Designing a nanobody against an XRE family transcriptional regulator

The target is an XRE family transcriptional regulator from Pseudomonadota, possibly just one domain of it, and the binder is a 124-residue nanobody. All structures and binding effects here are evaluated in silico, and none is measured.

Target sequence: MRIDARYLKQLRRYRGLSQERLSDGCIDAGHYVSLSSIKRAEAGKCILYRTAGNLARYFNISVESLMGKDD

Starting nanobody: QVQLVESGGGLVQAGDSLRLACAASGIVPIINHMGWFRQAPGKEREYIARIEVRAGNTYYADSVKGRYTISRDNAKNTAYLQMNSLKPEDTANYYCAARLAFEPVTNSEKDWYWGQGTQVTVSS

Modelled complex:
């Protein structure tokens, strides 16, 4: 699945996080997300649905919010 | 920081409609929810409605379900509350509220960023 790469970057940068620190933060919170998955997501590439779910849990938002409103 | 400015309040008659607006500024891209609460004299602040701004999902308190509609204009970073079939019991100070990403979403007033409020008075 694809998420909104620009929005993911905005969320990460709001907390002042590198991609590596975002991955570390997700793992530390019990929501496994690898560095490579974050790099793929911010490059606009597909990621696993479970990975998108773990990102959404870390940000405390819905997966639908990560994807953005469809149209 | 997030700033919220309400408008559209006023004095109306029972049965009238009124549309409130809340313009958001500041750290707008990370706003996850926008919503409305109200406070009548001598009462606690009451949750009314919220919208998940990127997903578009809407949620309503039972007290206003069917009479109020929340919506958002993403281009203007503005949430609207359309209030129909107003009753004297709807008289209150109406507050716009916002929640950011990362923050827990609850209906508790302490967990929201608040506007200054706009008064709605419904006369019989």
């Amino acid at each position: 699945m694809r998420i909104d790469a620009r929005y993911l970057k905005q969320l990460r940068r709001y907390r002042g996080l590198s991609q590596e620190r975002l991955s570390d933060g997700c793992i530390d919170a019990g929501h496994y997300v690898s560095l490579s998955s974050i790099k793929r997501a911010e490059a606009g590439k597909c990621i696993l649905y479970r990975t998108a779910g773990n990102l959404a849990r870390y940000f405390n938002i819905s997966v639908e919010s990560l994807m953005g409103k469809d149209d | 920081q997030v700033q919220l400015v309400e408008s559209g309040g006023g004095l109306v008659q029972a049965g009238d409609s009124l549309r409130l607006a809340c313009a958001a500024s500041g750290i707008v891209p990370i706003i996850n929810h926008m919503g409305w609460f109200r406070q009548a004299p001598g009462k606690e602040r009451e949750y009314i409605a919220r919208i998940e701004v990127r997903a578009g999902n809407t949620y309503y308190a039972d007290s206003v379900k069917g009479r109020y509609t929340i919506s958002r204009d993403n281009a203007k970073n503005t949430a609207y509350l359309q209030m129909n079939s107003l009753k004297p019991e709807d008289t209150a100070n109406y507050y716009c509220a916002a929640r950011l990403a990362f923050e827990p979403v609850t209906n508790s007033e302490k967990d929201w960023y608040w506007g200054q409020g706009t008064q709605v008075t419904v006369s019989s």

Numbering runs sequentially along each chain, without an antibody scheme. At the start, CDR1 rests Ile27 and Ile30 on the target's helical Tyr14, and Asn32 on its Ile61. In CDR2, Glu52 hydrogen-bonds to target Ser62 and Ser65, Ala55 lies against target Glu64, and Arg54 reaches target Asp4, Tyr7 and Ser65. CDR3 sets Phe102 among target Tyr14, Arg15, Tyr58 and Phe59, while Glu103's backbone bonds to target Asn60.

Each round makes a pair of mutations in the working design, the best nanobody so far, so neither can be judged alone.

1. For this binder, p.Arg54Lys with p.Gly56Glu is predicted to hinder binding. Lys54 keeps the salt bridge to target Asp4 but loses arginine's hydrogen bond to the target's Ser65 backbone, and the binder's Glu52 also lets go of that serine. Glu56 finds no steady partner, and its charge may suit the target's acidic tail poorly.

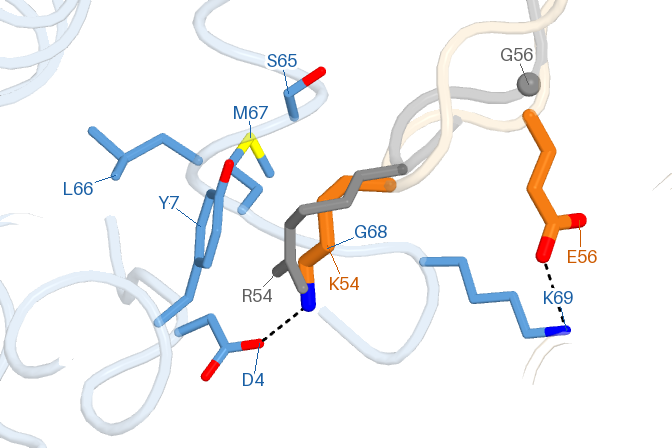
Mutations p.Arg54Lys and p.Gly56Glu near target Asp4, Ser65 and Lys69, with old side chains gray, new ones orange and target residues blue. Here and below, any dashes link polar atoms that lie close in one sampled model; the description keeps to bonds found in a majority of the models.

2. Placed in the working design, p.Gly56Arg and p.Asn57Arg shift predicted binding favorably. Gly56 only grazed target Lys69, whereas Arg56 lies against it and forms a salt bridge with target Asp71. Arg57 brushes target Ser62 and Glu64, where asparagine had no steady contact. Long, positive side chains seem to suit this acidic stretch, and both are carried forward.

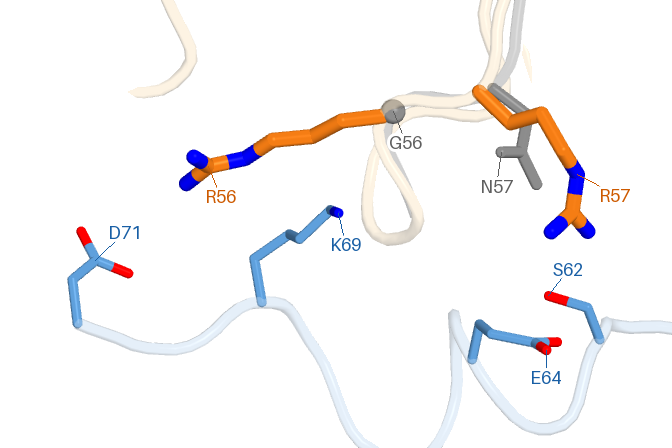
Mutations p.Gly56Arg and p.Asn57Arg with target Ser62, Glu64, Lys69 and Asp71.

3. Together, p.Pro29Asn and p.Phe102Leu are expected to lower affinity sharply. Asn29, like proline, only skims target Tyr7 and Gln10. Leu102 still meets target Arg15 and Phe59, but gives up the ring's contacts with Leu11 and Tyr14 and the backbone bond to Phe59. Leucine probably fills this site too poorly.

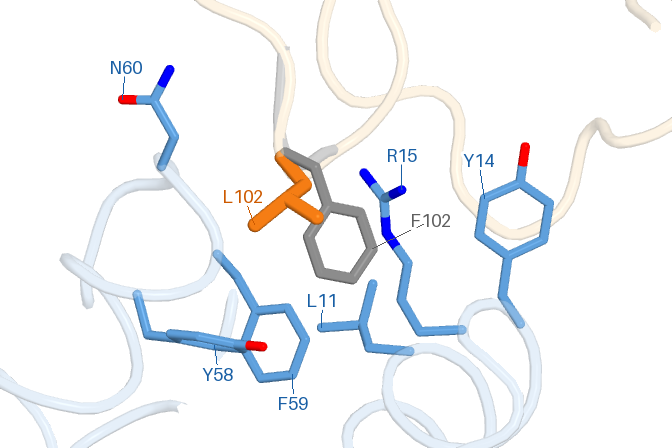
Mutation p.Phe102Leu among target Leu11, Tyr14, Arg15 and Phe59.

4. The pair p.Asn32Val and p.Pro104Gln is expected to weaken the complex greatly. Val32 still sits on target Ile61, and position 104 trades a faint touch on target Asn60 for one on Tyr58. The whole pose shifts, however. The binder's His33 and Glu52 gain contacts, but its Phe102 loses target Leu11, Tyr14 and the Phe59 backbone bond. Pro104 may have been holding CDR3 in shape.

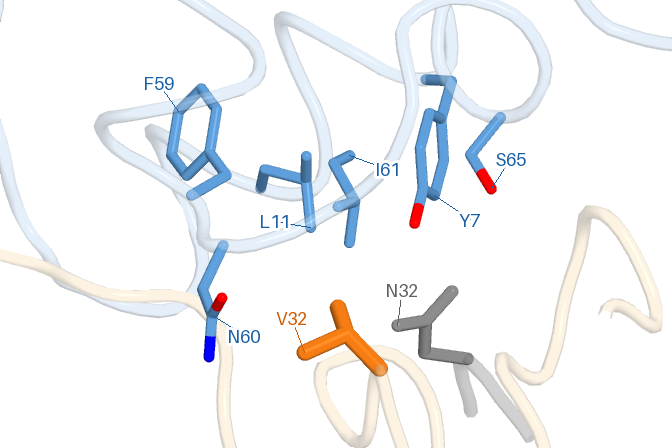
Mutation p.Asn32Val near target Asn60, Ile61 and Ser65.

5. With p.Phe102Tyr and p.Val105Pro, the predicted binding outlook is positive. Tyr102 keeps phenylalanine's contacts, adds packing on target Tyr58, and hydrogen-bonds to the target's Leu11 backbone, presumably through its new hydroxyl. Its own backbone now bonds to target Asn60 too. Pro105 merely grazes Asn60, where valine had no steady contact, but may stiffen the loop. In CDR1, Ile30 gains target Leu11 and Asn32 bonds to the target's Asn60 backbone. Both mutations are kept.

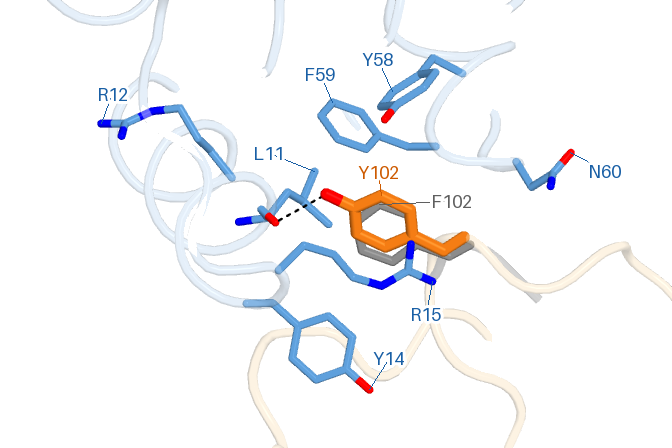
Mutation p.Phe102Tyr among target Leu11, Tyr14, Arg15, Tyr58 and Phe59.

6. The p.Ile27Leu, p.Pro104Ile variant is predicted to bind far more weakly than the working design. Leu27 rests on target Tyr14 as isoleucine did, and Ile104 grazes target Tyr58 instead of Asn60. The losses lie elsewhere: Tyr102's bond to target Leu11, Asn32's to target Asn60, and Pro29's contact with target Gln10. This again suggests a shaping role for Pro104.

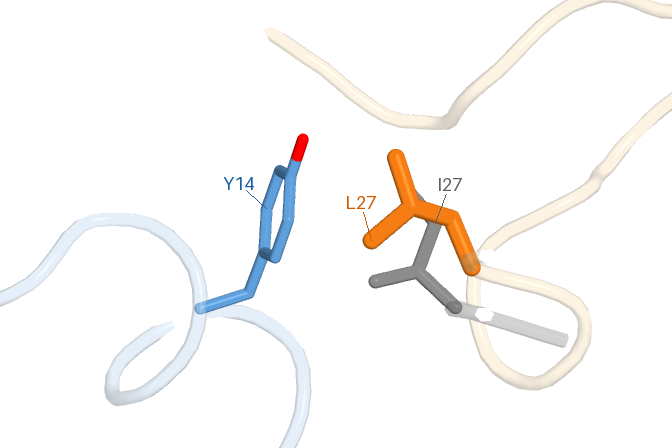
Mutation p.Ile27Leu beside target Tyr14.

7. Combining p.Leu100Pro and p.Pro104Ser is predicted to hinder binding severely. The original residues hardly touch target Tyr14 and Asn60, respectively, and the variant has no reliable placement to inspect. Relocating a proline could plausibly distort the loop that presents Tyr102.

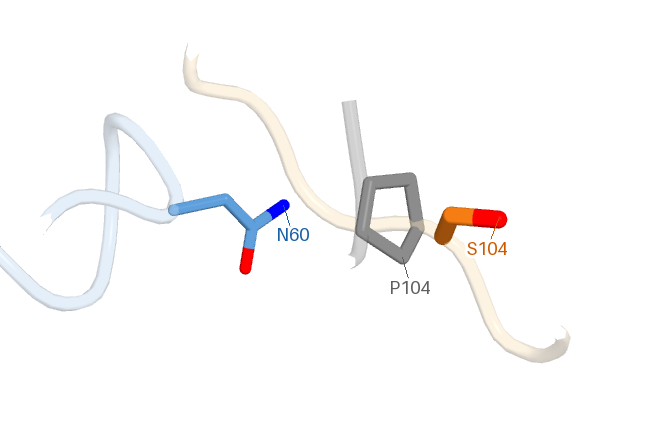
Mutation p.Pro104Ser near target Asn60, laid onto the earlier design's pose.

8. Added to the working design, p.Pro29Phe and p.Glu109Pro move predicted binding in a favorable direction. Proline at 29 met only target Gln10, while phenylalanine also reaches Tyr14, likely covering more of the helix face. The binder's Ile30 gives up target Leu11. Position 109 has no steady target contact before or after, so any contribution would be indirect. Both are carried forward.

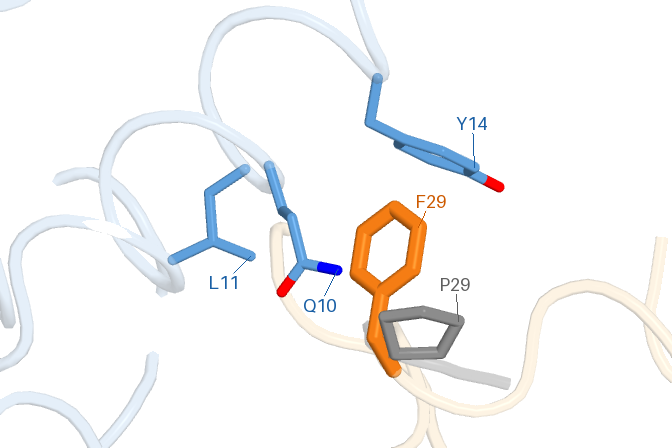
Mutation p.Pro29Phe with target Gln10, Leu11 and Tyr14.

9. Introducing p.Asn32Tyr and p.Arg54Tyr is expected to lower affinity steeply. The model cannot place this variant with confidence. Tyrosine cannot reproduce Arg54's salt bridge to target Asp4, and a ring may be too bulky where Asn32 fits against target Asn60 and Ile61.

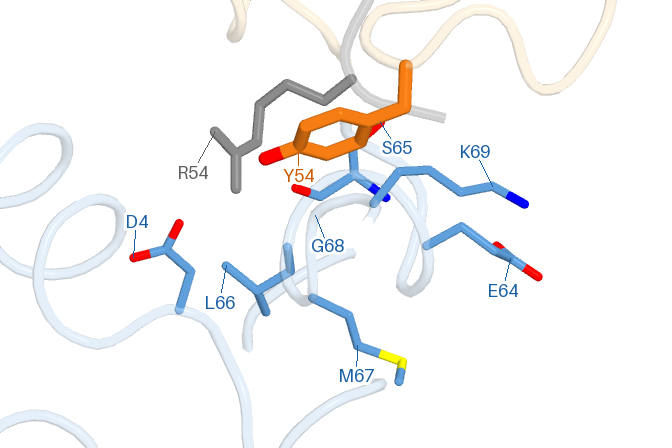
Mutation p.Arg54Tyr near target Asp4 and Ser65, laid onto the earlier design's pose.

10. The pair p.Phe29Tyr and p.Asn32Asp is expected to leave the complex about as strong as before. Tyr29 covers the same target residues, Gln10 and Tyr14. Asp32 stays on target Ile61 but lacks the amide donor and loses the bond to the Asn60 backbone. The binder's Arg99 picks up a bond to that backbone, perhaps compensating. The working design is unchanged.

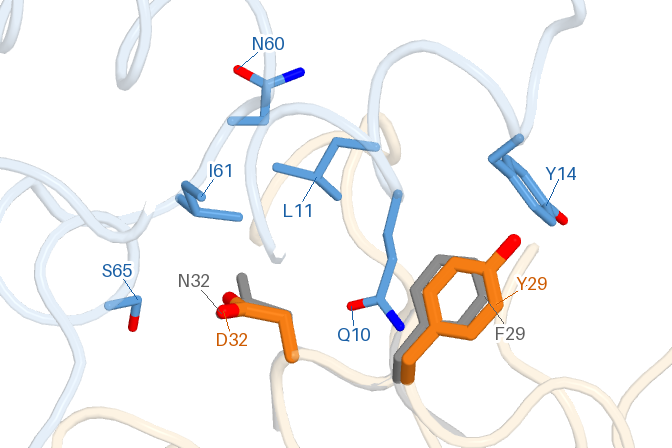
Mutations p.Phe29Tyr and p.Asn32Asp with target Gln10, Tyr14, Asn60 and Ile61.

11. For p.Ala55Trp with p.Tyr102Val, the predicted outlook is strongly negative. Trp55 extends beyond target Glu64 to Met67, Gly68 and Lys69, but the binder's Glu52 loses its bonds to target Ser62 and Ser65. Val102 has only a backbone bond to target Arg15 in place of tyrosine's whole network. Extra contact along the tail apparently cannot repay those losses.

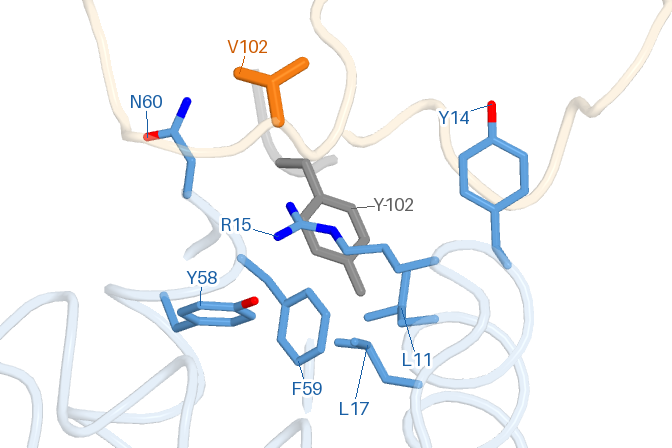
Mutation p.Tyr102Val among target Leu11, Tyr14, Arg15 and Phe59.

12. The p.Ile30Trp, p.Ala55Gln variant is modelled as a much weaker binder. No dependable pose emerges. Both mutations enlarge residues already in contact, Ile30 with target Tyr14 and Ala55 with target Glu64, so crowding is a reasonable guess.

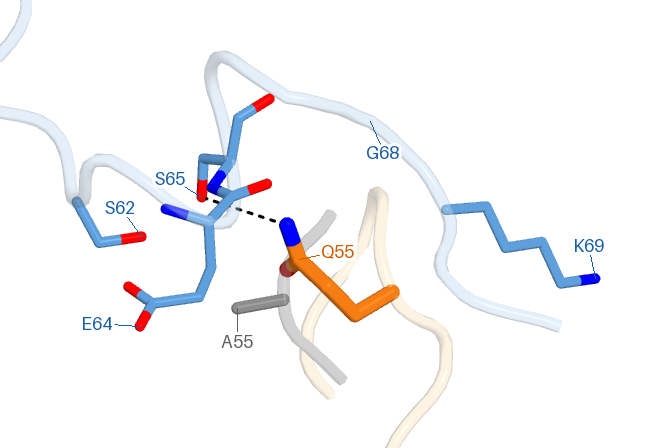
Mutation p.Ala55Gln near target Ser62, Glu64 and Ser65.

13. For this binder, p.Phe29Trp with p.Tyr102His is predicted to hurt binding. Trp29 adds target Tyr7 and Leu11 to phenylalanine's contacts. His102 retains target Arg15, Phe59 and its own backbone bonds, but loses Leu11, Tyr14 and Tyr58. The binder's Asn32 switches from target Asn60 to Ser65. The smaller, more polar ring at 102 probably costs more than tryptophan supplies.

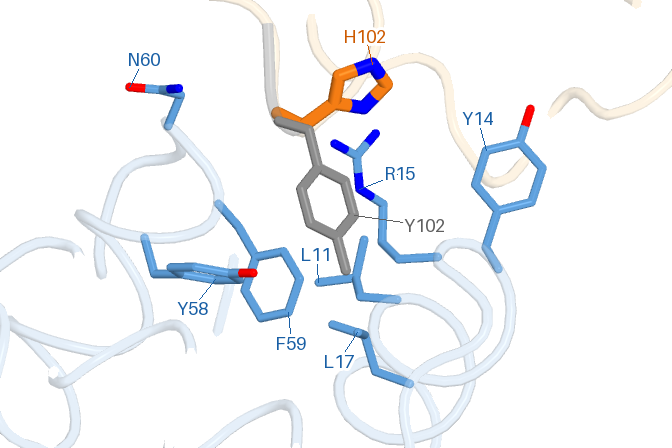
Mutation p.Tyr102His among target Leu11, Tyr14, Arg15, Tyr58 and Phe59.

14. Placed in the working design, p.Arg56His and p.Arg57Pro shift predicted binding very unfavorably. His56 still lies on target Lys69 but loses the salt bridge to Asp71. Arg57 by now has its own salt bridge to target Glu64, whereas proline makes no steady contact. This supports the idea that the area rewards positive charge.

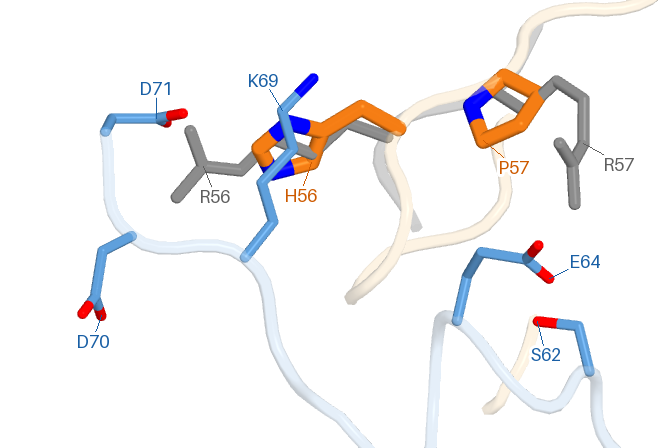
Mutations p.Arg56His and p.Arg57Pro with target Glu64, Lys69 and Asp71.

15. Together, p.Ile30Tyr and p.Arg54Met are expected to reduce affinity substantially. The pose is too uncertain to read. Methionine is long but lacks the charge and donors that Arg54 offers target Asp4 and Ser65, and tyrosine may not fit where Ile30 meets target Tyr14.

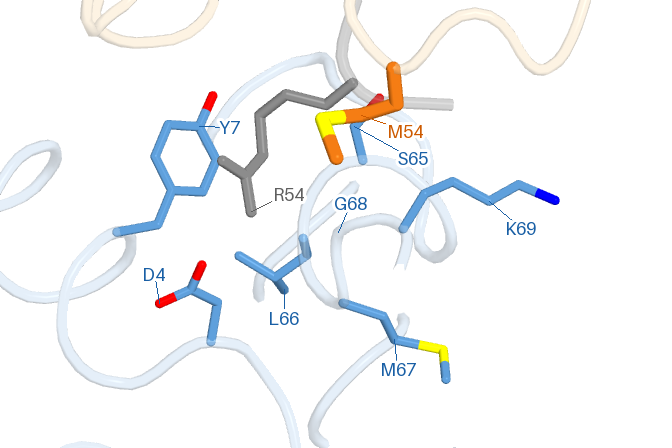
Mutation p.Arg54Met near target Asp4, Tyr7 and Ser65, laid onto the earlier design's pose.

16. The pair p.Ala55Pro and p.Glu103Trp is expected to weaken the complex considerably. No trustworthy arrangement is found, so contacts cannot explain it. Proline could bend CDR2 where Ala55 meets target Glu64, while tryptophan adds bulk beside Tyr102, at a position that only skims target Asn60.

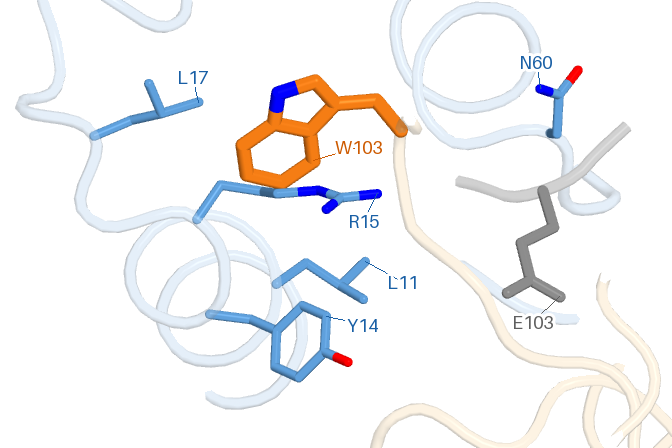
Mutation p.Glu103Trp near target Arg15 and Asn60, laid onto the earlier design's pose.

17. With p.Ile30Phe and p.Ala55Val, the predicted outlook is heavily negative. Phe30 adds target Leu11 to its Tyr14 contact, and Val55 stays on target Glu64. Yet the binder's Tyr102 loses target Tyr14, and its Arg56 no longer lies on target Lys69. The larger side chains may be displacing their neighbors.

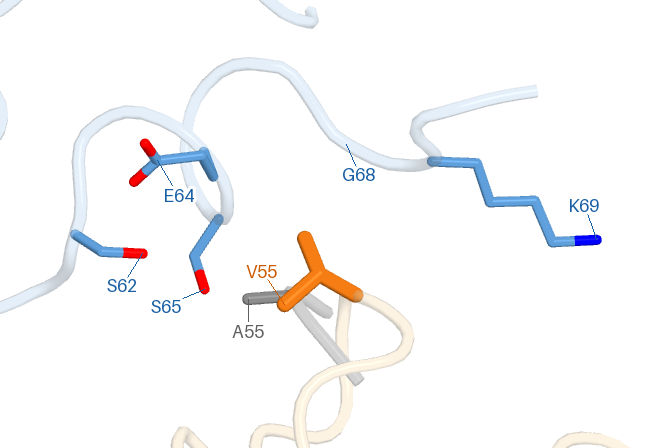
Mutation p.Ala55Val near target Glu64, Ser65 and Lys69.

The best design overall comes from round 8 and carries p.Pro29Phe, p.Gly56Arg, p.Asn57Arg, p.Phe102Tyr, p.Val105Pro and p.Glu109Pro. It is predicted to bind far better than the start, with a confidently modelled interface.

Final nanobody: QVQLVESGGGLVQAGDSLRLACAASGIVFIINHMGWFRQAPGKEREYIARIEVRARRTYYADSVKGRYTISRDNAKNTAYLQMNSLKPEDTANYYCAARLAYEPPTNSPKDWYWGQGTQVTVSS

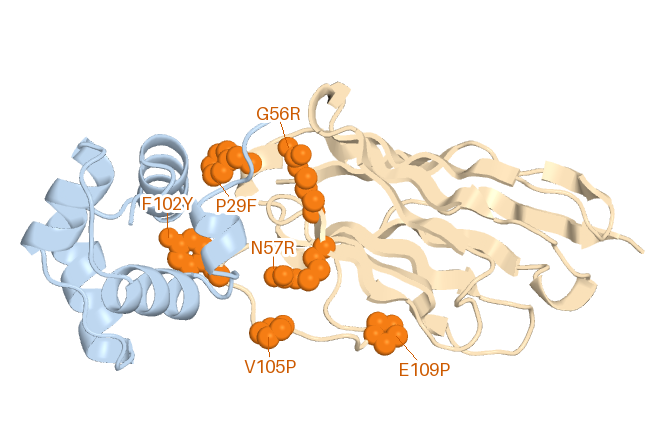
The final complex, target pale blue and binder pale orange, with side chains that differ from the start as orange spheres.

The predictions favor a large aromatic at binder position 102, ideally tyrosine, set among target Leu11, Tyr14, Arg15, Tyr58 and Phe59. Around target Tyr14 they favor isoleucines at 27 and 30, plus phenylalanine or perhaps tyrosine at 29. Position 32 appears to suit a small polar residue against target Ile61. In CDR2, they favor arginines at 54, 56 and 57, facing target Asp4, Asp71 and Glu64 respectively, with Glu52 bonding to target Ser62 and Ser65.

They argue against shrinking residue 102, removing those arginines, putting aromatics at 30, enlarging Ala55 or replacing Pro104. Since the mutations come in pairs, these are recurring patterns rather than isolated effects.